# Editing a minibinder against a MarR family regulator

The target is a MarR family DNA-binding transcriptional regulator from Mucilaginibacter.

Target sequence: MVLEDGNAEKFLSVMFNLNNAIKSESEYCCKICGNLNEKELFIIAFIGEKRSVKMSDIADYIQAPLSTLTTIVDKLVTNKFLLRYNSNDDRRVVKVELDRKGKASYKEFQNRREIVAKKVLGHLTEVEKVTLIANLAQLASSIQL

Starting binder sequence: SKEESFRMALFYYDLAERLNDKMFKKIKENGEDNPESRQMAVLVAALALLQGFRYWDEFKSDN

Modelled complex:
């Protein structure tokens, strides 16, 4: 498509710059949540959603060999993110749940979008907050049927 | 994958916060702290939040 308007070209250029900023920030995600890597955070979130799970359930969910999972879980248990124990129903079954640090990380993640939303709105006056929310609600209503 | 959706949700929540911090720092430095500039900055951050919300829903979905 040929751009016939300077504003259209400028808009596309800004959108490309935003897209490139998003792409270059992808490596930054590896540094969040107390030096946990993305796989470790994912495992913690899965266990948090399920409360207590078998080691085999985690291996199936993340589609990884049990030996690989055992190494990751060993690290997380040692660092107080996970608890590993034998099931009361079957002592041969090893189960995993969140320990002190894992519970804290999971809670922080669950609250993350609210924390960010509060910060984003924090620079607005109360009237500006109400106006913005009303305008967004009207936009959402206009898109629906 | 569910793992990728989880990662992308975290990425966009963090991006929303970083964009907000940078834009408001610039607004104050440039003497442009007015309702229009504040609302534009919030809307940019809100778009990033929306993407994070979409990926979070995918992570939690049963598919």
């Amino acid at each position: 498509m040929v751009l016939e308007d300077g504003n259209a070209e400028k808009f596309l250029s800004v959108m490309f710059n935003l897209n490139n900023a998003i792409k270059s920030e992808s490596e930054y995600c590896c540094k969040i949540c107390g030096n946990l890597n993305e796989k470790e955070l994912f495992i913690i979130a899965f266990i948090g959603e399920k409360r207590s799970v078998k080691m085999s359930d985690i291996a199936d969910y993340i589609q990884a060999p049990l030996s690989t999972l055992t190494t990751i879980v060993d690290k997380l248990v040692t660092n107080k993110f996970l608890l590993r124990y034998n099931s009361n129903d079957d002592r041969r079954v090893v189960k995993v749940e969140l320990d002190r640090k894992g519970k804290a990380s999971y809670k922080e993640f669950q609250n993350r979008r609210e924390i960010v939303a509060k910060k984003v709105l924090g620079h607005l006056t109360e009237v500006e907050k109400v106006t913005l929310i009303a305008n967004l609600a009207q936009l959402a209503s206009s898109i629906q049927l | 994958s569910k793992e990728e959706s989880f990662r992308m949700a975290l990425f966009y929540y963090d991006l929303a916060e970083r964009l907000n911090d940078k834009m408001f720092k610039k607004i104050k430095e440039n003497g442009e702290d007015n309702p229009e500039s504040r609302q534009m900055a919030v809307l940019v951050a809100a778009l990033a939040l929306l993407q994070g919300f979409r990926y979070w829903d995918e992570f939690k979905s049963d598919n």

All structures here, and every verdict on how an edit affects binding, are computed rather than measured.

## Trial 1: L15->A

L15, on the binder's first helix, rests against target I22. With alanine there, predicted affinity rises, and this design becomes the reference, the best so far, on which further edits are made and judged. A15 sits against target E25 and S26, while binder L10 and F11 gain contact with target C30, and binder Y12 with target S26. The smaller side chain probably lets the helix settle closer.

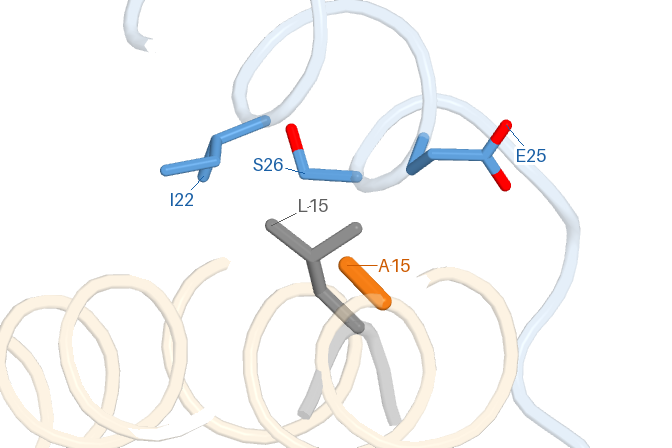
L15->A, with the old side chain in gray, the new one in orange and target I22, E25 and S26 in blue. Dashes in these pictures mark polar contacts in a single prediction; some don't hold up in repeat predictions, and the text doesn't count them.

## Trial 2: R7->H/L10->Y

On helix 1, binder R7 forms a salt bridge with target E38, and binder L10 touches target C30, I32 and F109. Predicted affinity is essentially unchanged, and the reference stays. H7 and Y10 hydrogen-bond to the target backbone at E38 and F109, respectively. These bonds may only offset the loss of the salt bridge and some packing.

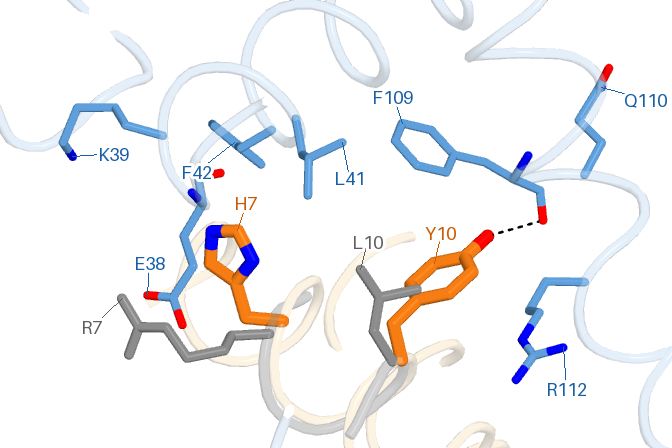
R7->H/L10->Y near target E38, F109 and R112.

## Trial 3: R18->S

Binder R18, on helix 1, pairs with the charge of target E25, hydrogen-bonds to its backbone and leans on target Y28. Serine leaves predicted affinity about level and is not kept. S18 still hydrogen-bonds to E25, so a short polar link may serve as well as the salt bridge.

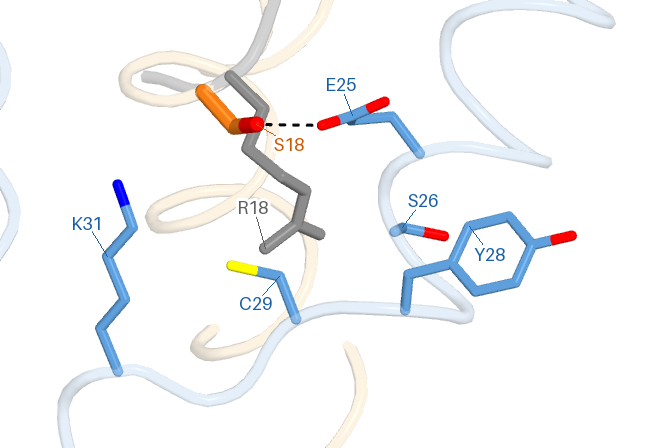
R18->S beside target E25, S26 and Y28.

## Trial 4: R18->Q

The same arginine, engaging target E25 and Y28, now becomes glutamine. Predicted affinity falls, so R18 stays. Q18 only grazes those residues, and binder L10 and F11 lose target C30. Since serine is tolerated, the likely cause is the missing polar bond to E25 more than the missing charge.

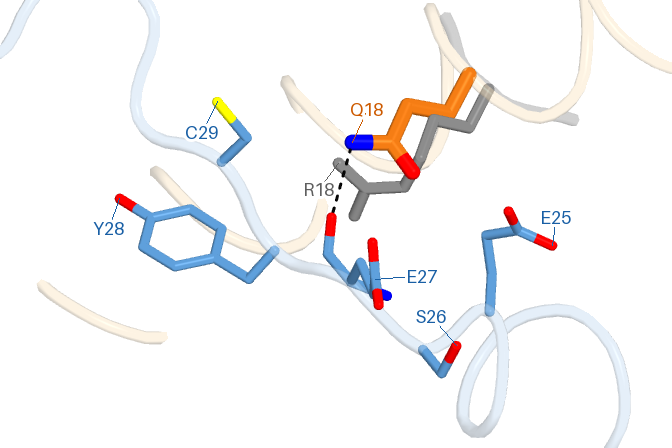
R18->Q with target residues E25 through C29.

## Trial 5: A15->R/A16->L

On helix 1, binder A15 lies against target E25 and S26, while binder A16 brushes target V116 and V120. The pair is predicted to diminish binding sharply and is discarded. The variant cannot be placed reliably, so its contacts are unknown. Crowding is plausible, but either edit could be responsible.

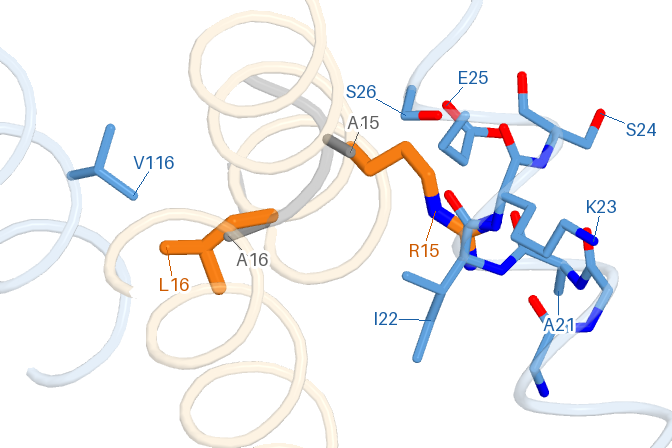
A15->R/A16->L laid onto the reference pose, near target I22, E25, S26 and V116.

## Trial 6: F59->M

F59, late in binder helix 2, touches target F42 and A45. The predicted effect is neutral, and the reference stands. M59 finds no lasting contact with the target, which suggests that this position contributes little.

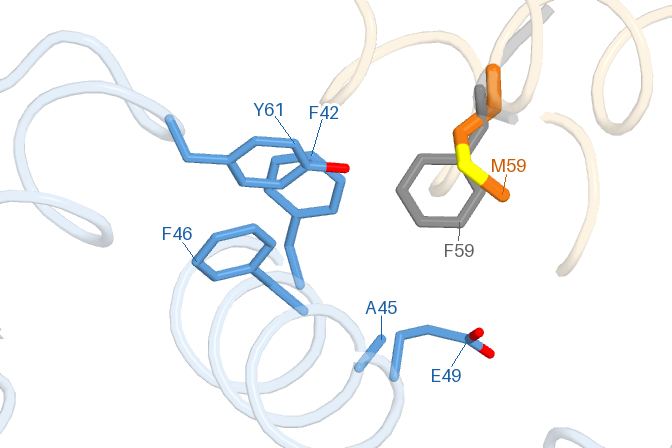
F59->M with target F42, A45 and F46.

## Trial 7: Y13->F/E17->D

In helix 1, binder Y13 rests on target R113. Binder E17 forms salt bridges with target K31, R112 and K119 and lies along V116 and K119. Predicted affinity decreases, and neither edit is kept. F13 still meets R113, while D17 retains the bridges to R112 and K119 but loses K31 and the packing. Aspartate's shorter reach may be the cost, though the missing tyrosine hydroxyl could also matter.

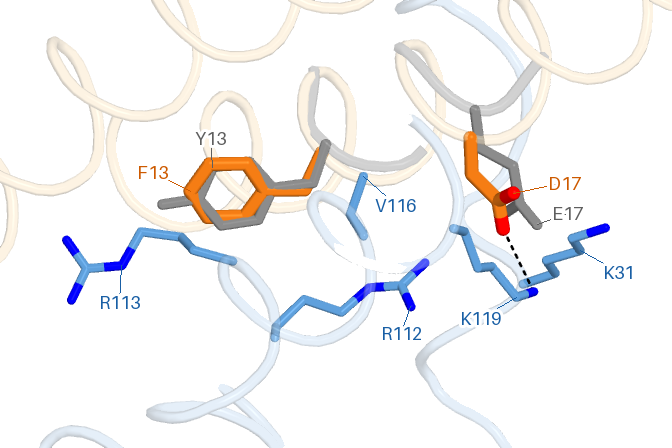
Y13->F/E17->D among target K31, R112, R113, V116 and K119.

## Trial 8: F6->Y/A15->P

Binder F6, early in helix 1, nestles among target L41, F42, A45 and F109, and binder A15 meets target E25 and S26. Predicted affinity falls steeply, leaving the reference in place. No dependable bound arrangement emerges. Proline could distort the helix, or the new hydroxyl could suit the nonpolar patch poorly.

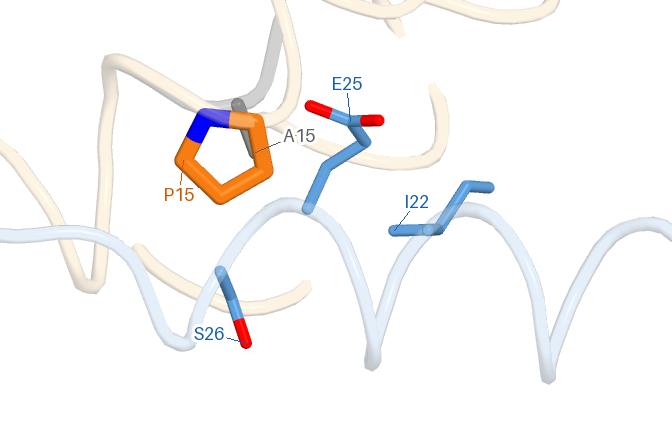
A15->P laid onto the reference pose, beside target I22, E25 and S26.

## Trial 9: K2->R/A15->N

Binder K2, at the start of helix 1, contacts target F42 and Y61, while binder A15 faces target E25 and S26. The predicted effect is negative, and the pair is dropped. R2 only skims its former partners, and N15 hydrogen-bonds to the backbone of target I22. Looser packing at position 2 or extra bulk at 15 may outweigh that bond.

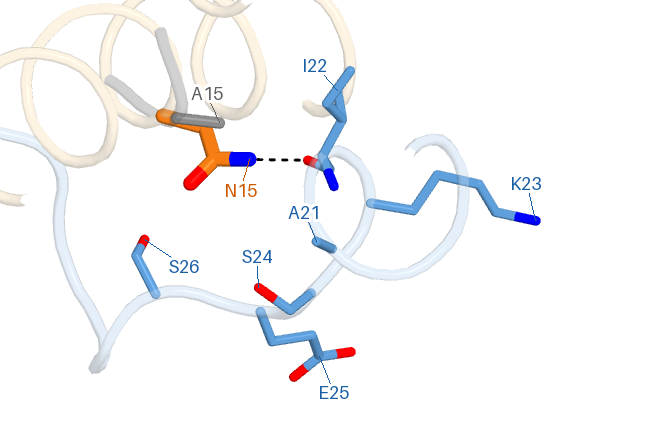
A15->N with target residues A21 through S26.

## Trial 10: F6->H/D62->Q

Binder F6 occupies the patch of target L41, F42, A45 and F109, and D62, in the binder's tail, pairs with target K50. These edits are predicted to diminish binding and are set aside. H6 keeps only F109, and Q62 has no stable partner. Lost hydrophobic packing and the lost salt bridge are both plausible causes.

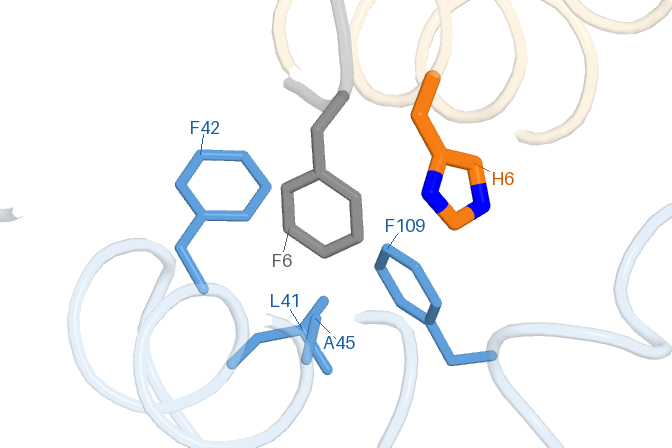
F6->H among target L41, F42, A45 and F109.

## Trial 11: Y13->F/A48->P

Binder Y13 leans on target R113, and A48, in binder helix 2, just reaches target I22. Predicted affinity decreases, so the reference holds. F13 lies against target R112 and R113, and P48 against I22. Proline may strain the helix, but Y13->F also appears in trial 7 and cannot be cleared.

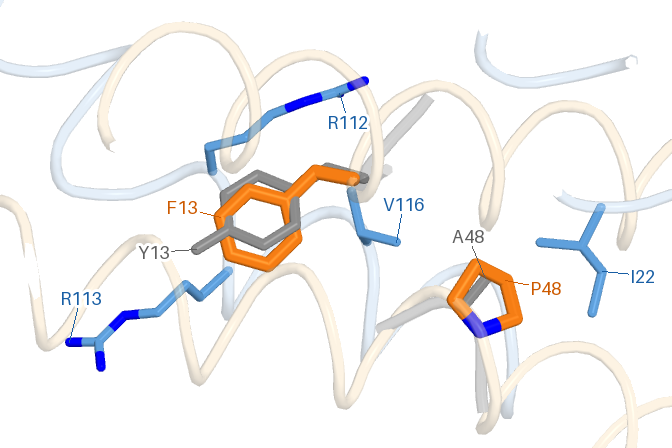
Y13->F/A48->P with target I22, R112, R113 and V116.

## Trial 12: E17->Q/R38->Y

Binder E17 pairs with target K31, R112 and K119. On helix 2, binder R38 pairs with target E128 and touches L124. The predicted effect is strongly negative, and both edits are rejected. The variant's placement is too uncertain to read contacts from. Removing complementary charges from both helices is a likely cause, with each edit's share unknown.

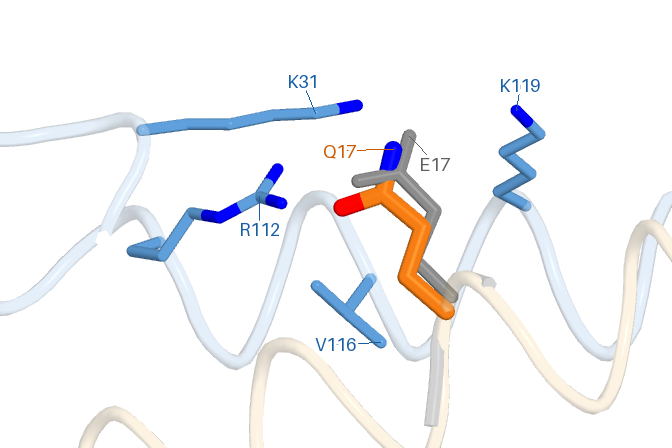
E17->Q laid onto the reference pose, near target K31, R112, V116 and K119.

## Trial 13: A15->V/R18->Y

Binder A15 sits on target E25 and S26, and binder R18 engages target E25 and Y28. Predicted affinity falls, and the reference is retained. Y18 hydrogen-bonds to E25, but V15 merely brushes target I22, and binder L10 loses target C30 and F109. Branched valine may hold the helix away, although the tyrosine could contribute too.

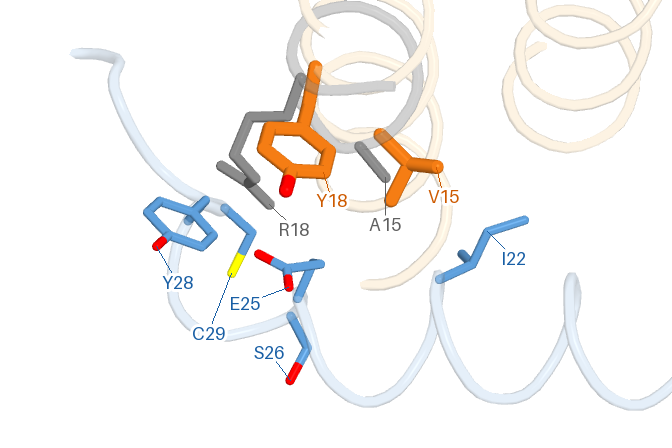
A15->V/R18->Y beside target I22, E25, S26 and Y28.

## Trial 14: R18->S/N20->T

Binder R18 bridges to target E25, while N20, further along helix 1, touches target V120. Predicted affinity holds roughly steady, and neither edit is carried forward. S18 hydrogen-bonds to E25 and T20 still meets V120, so both appear to be adequate substitutes.

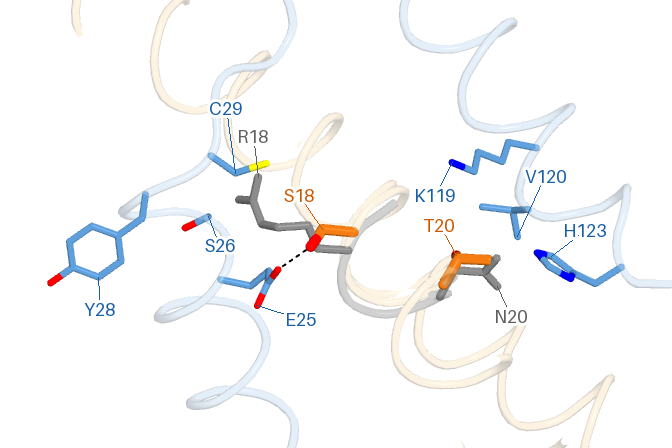
R18->S/N20->T with target E25, Y28, V120 and H123.

## Trial 15: L19->R

L19, on binder helix 1, lies against target I22 and E25. With arginine, predicted affinity decreases greatly, so leucine stays. R19 gains a salt bridge to E25 and a hydrogen bond to the backbone of target A21, but gives up I22. Further off, binder R7 loses its bridge to target E38. The new polar bonds apparently cannot make up for lost nonpolar packing and disturbed contacts along the helix.

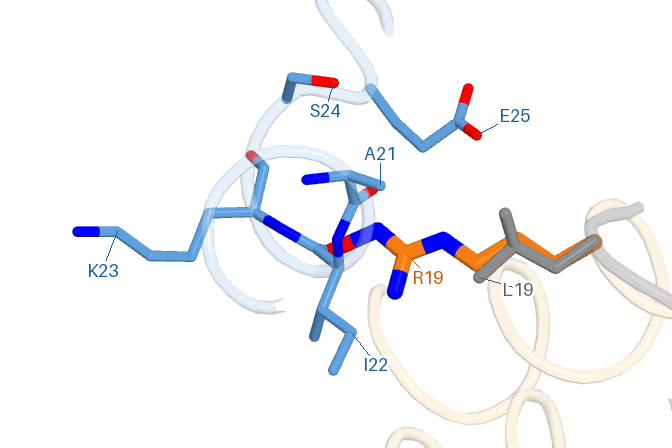
L19->R with target residues A21 through E25.

## Trial 16: K60->R

K60, at the end of binder helix 2, touches target E49. There is no appreciable change in predicted affinity, and lysine remains. R60 adds a salt bridge to E49, perhaps worth little at the interface edge, where water competes for charges.

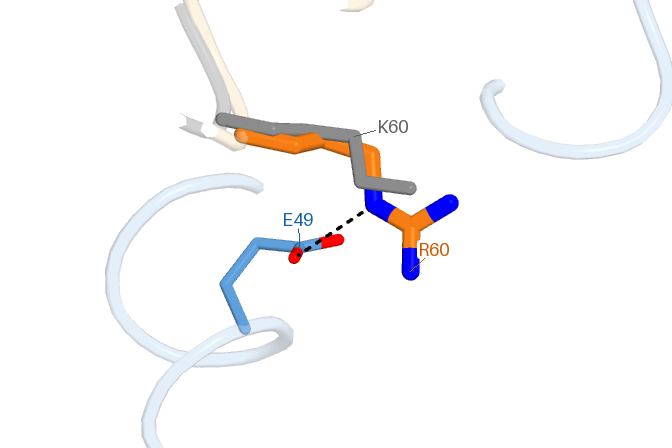
K60->R beside target E49.

## Trial 17: L10->M/N20->T

Binder L10 contacts target C30, I32 and F109, and binder N20 meets target V120. Together the edits are predicted to boost binding, and both enter the reference. M10 keeps C30 and F109, T20 keeps V120, and binder L49 gains target A117. Flexible methionine may fit this nonpolar site better. N20->T made no evident difference in trial 14, which points toward M10, but neither edit is tested alone.

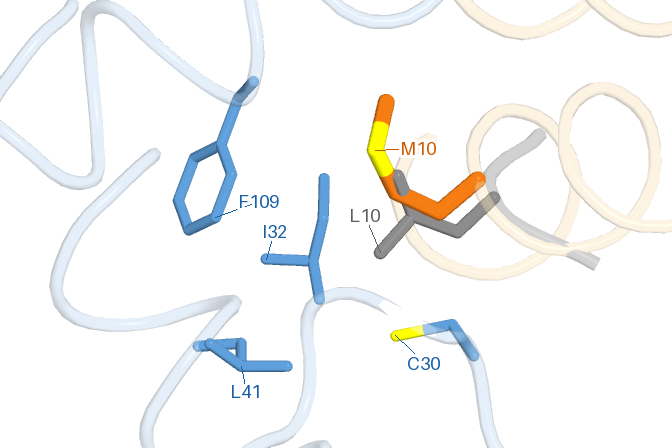
L10->M among target C30, I32, L41 and F109.

## Trial 18: F11->D/F53->I

Binder F11, on helix 1, spreads across target S26, Y28, C29, C30 and E38, and binder F53, on helix 2, rests on target R113. Predicted affinity increases, and the reference takes both edits. D11 touches only S26 and I53 scarcely reaches R113, which binder L49 now contacts. The mostly reduced contacts do not explain the gain, and neither edit can be credited separately.

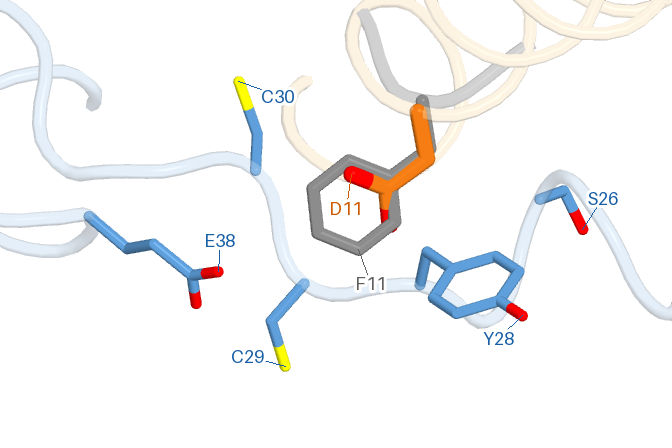
F11->D with target S26, Y28, C29, C30 and E38.

## The final design: L10->M/F11->D/A15 from L15/N20->T/F53->I

The best design comes from trial 18 and carries L10->M/F11->D/L15->A/N20->T/F53->I. Its predicted affinity is far above that of the starting binder, and its interface is modelled with confidence.

Final binder sequence: SKEESFRMAMDYYDAAERLTDKMFKKIKENGEDNPESRQMAVLVAALALLQGIRYWDEFKSDN

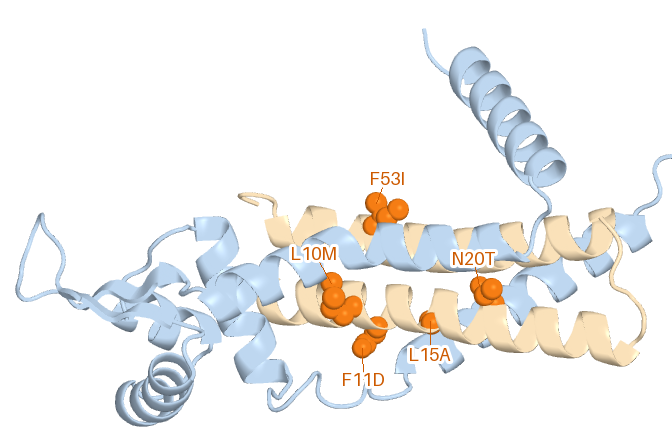
The final complex, with the target in pale blue, the binder in pale orange and side chains that differ from the start as orange spheres.

## What this target wants from a binder

The predictions favor a first helix that lies close to the target and offers nonpolar side chains at key sites: binder F6 for target L41, F42, A45 and F109, binder M10 for target F109, and binder L19 for target I22. At binder position 15 they favor alanine, the only gain traced to a single edit. Helix 2 adds a nonpolar face, with binder V42, A45 and L49 along the target surface around V116 and V120, though these positions are untested.

Among polar contacts, the favored designs keep binder E17 against target R112 and K119, binder R38 against target E128, and binder Y13 on target R113, all on evidence from paired edits. Binder position 18 appears to need a polar bond to target E25, from arginine or serine. Binder positions 59 and 60 tolerate the substitutions tried, and 11 and 53 need not be aromatic.

The predictions disfavor arginine at binder position 19 and glutamine at 18. Less certainly, because the edits come in pairs, they disfavor larger residues at 15, more polar rings at 6, a shortened or neutralized E17, and proline within either helix. An added hydrogen bond or salt bridge does not by itself ensure higher predicted affinity, particularly when it costs packing.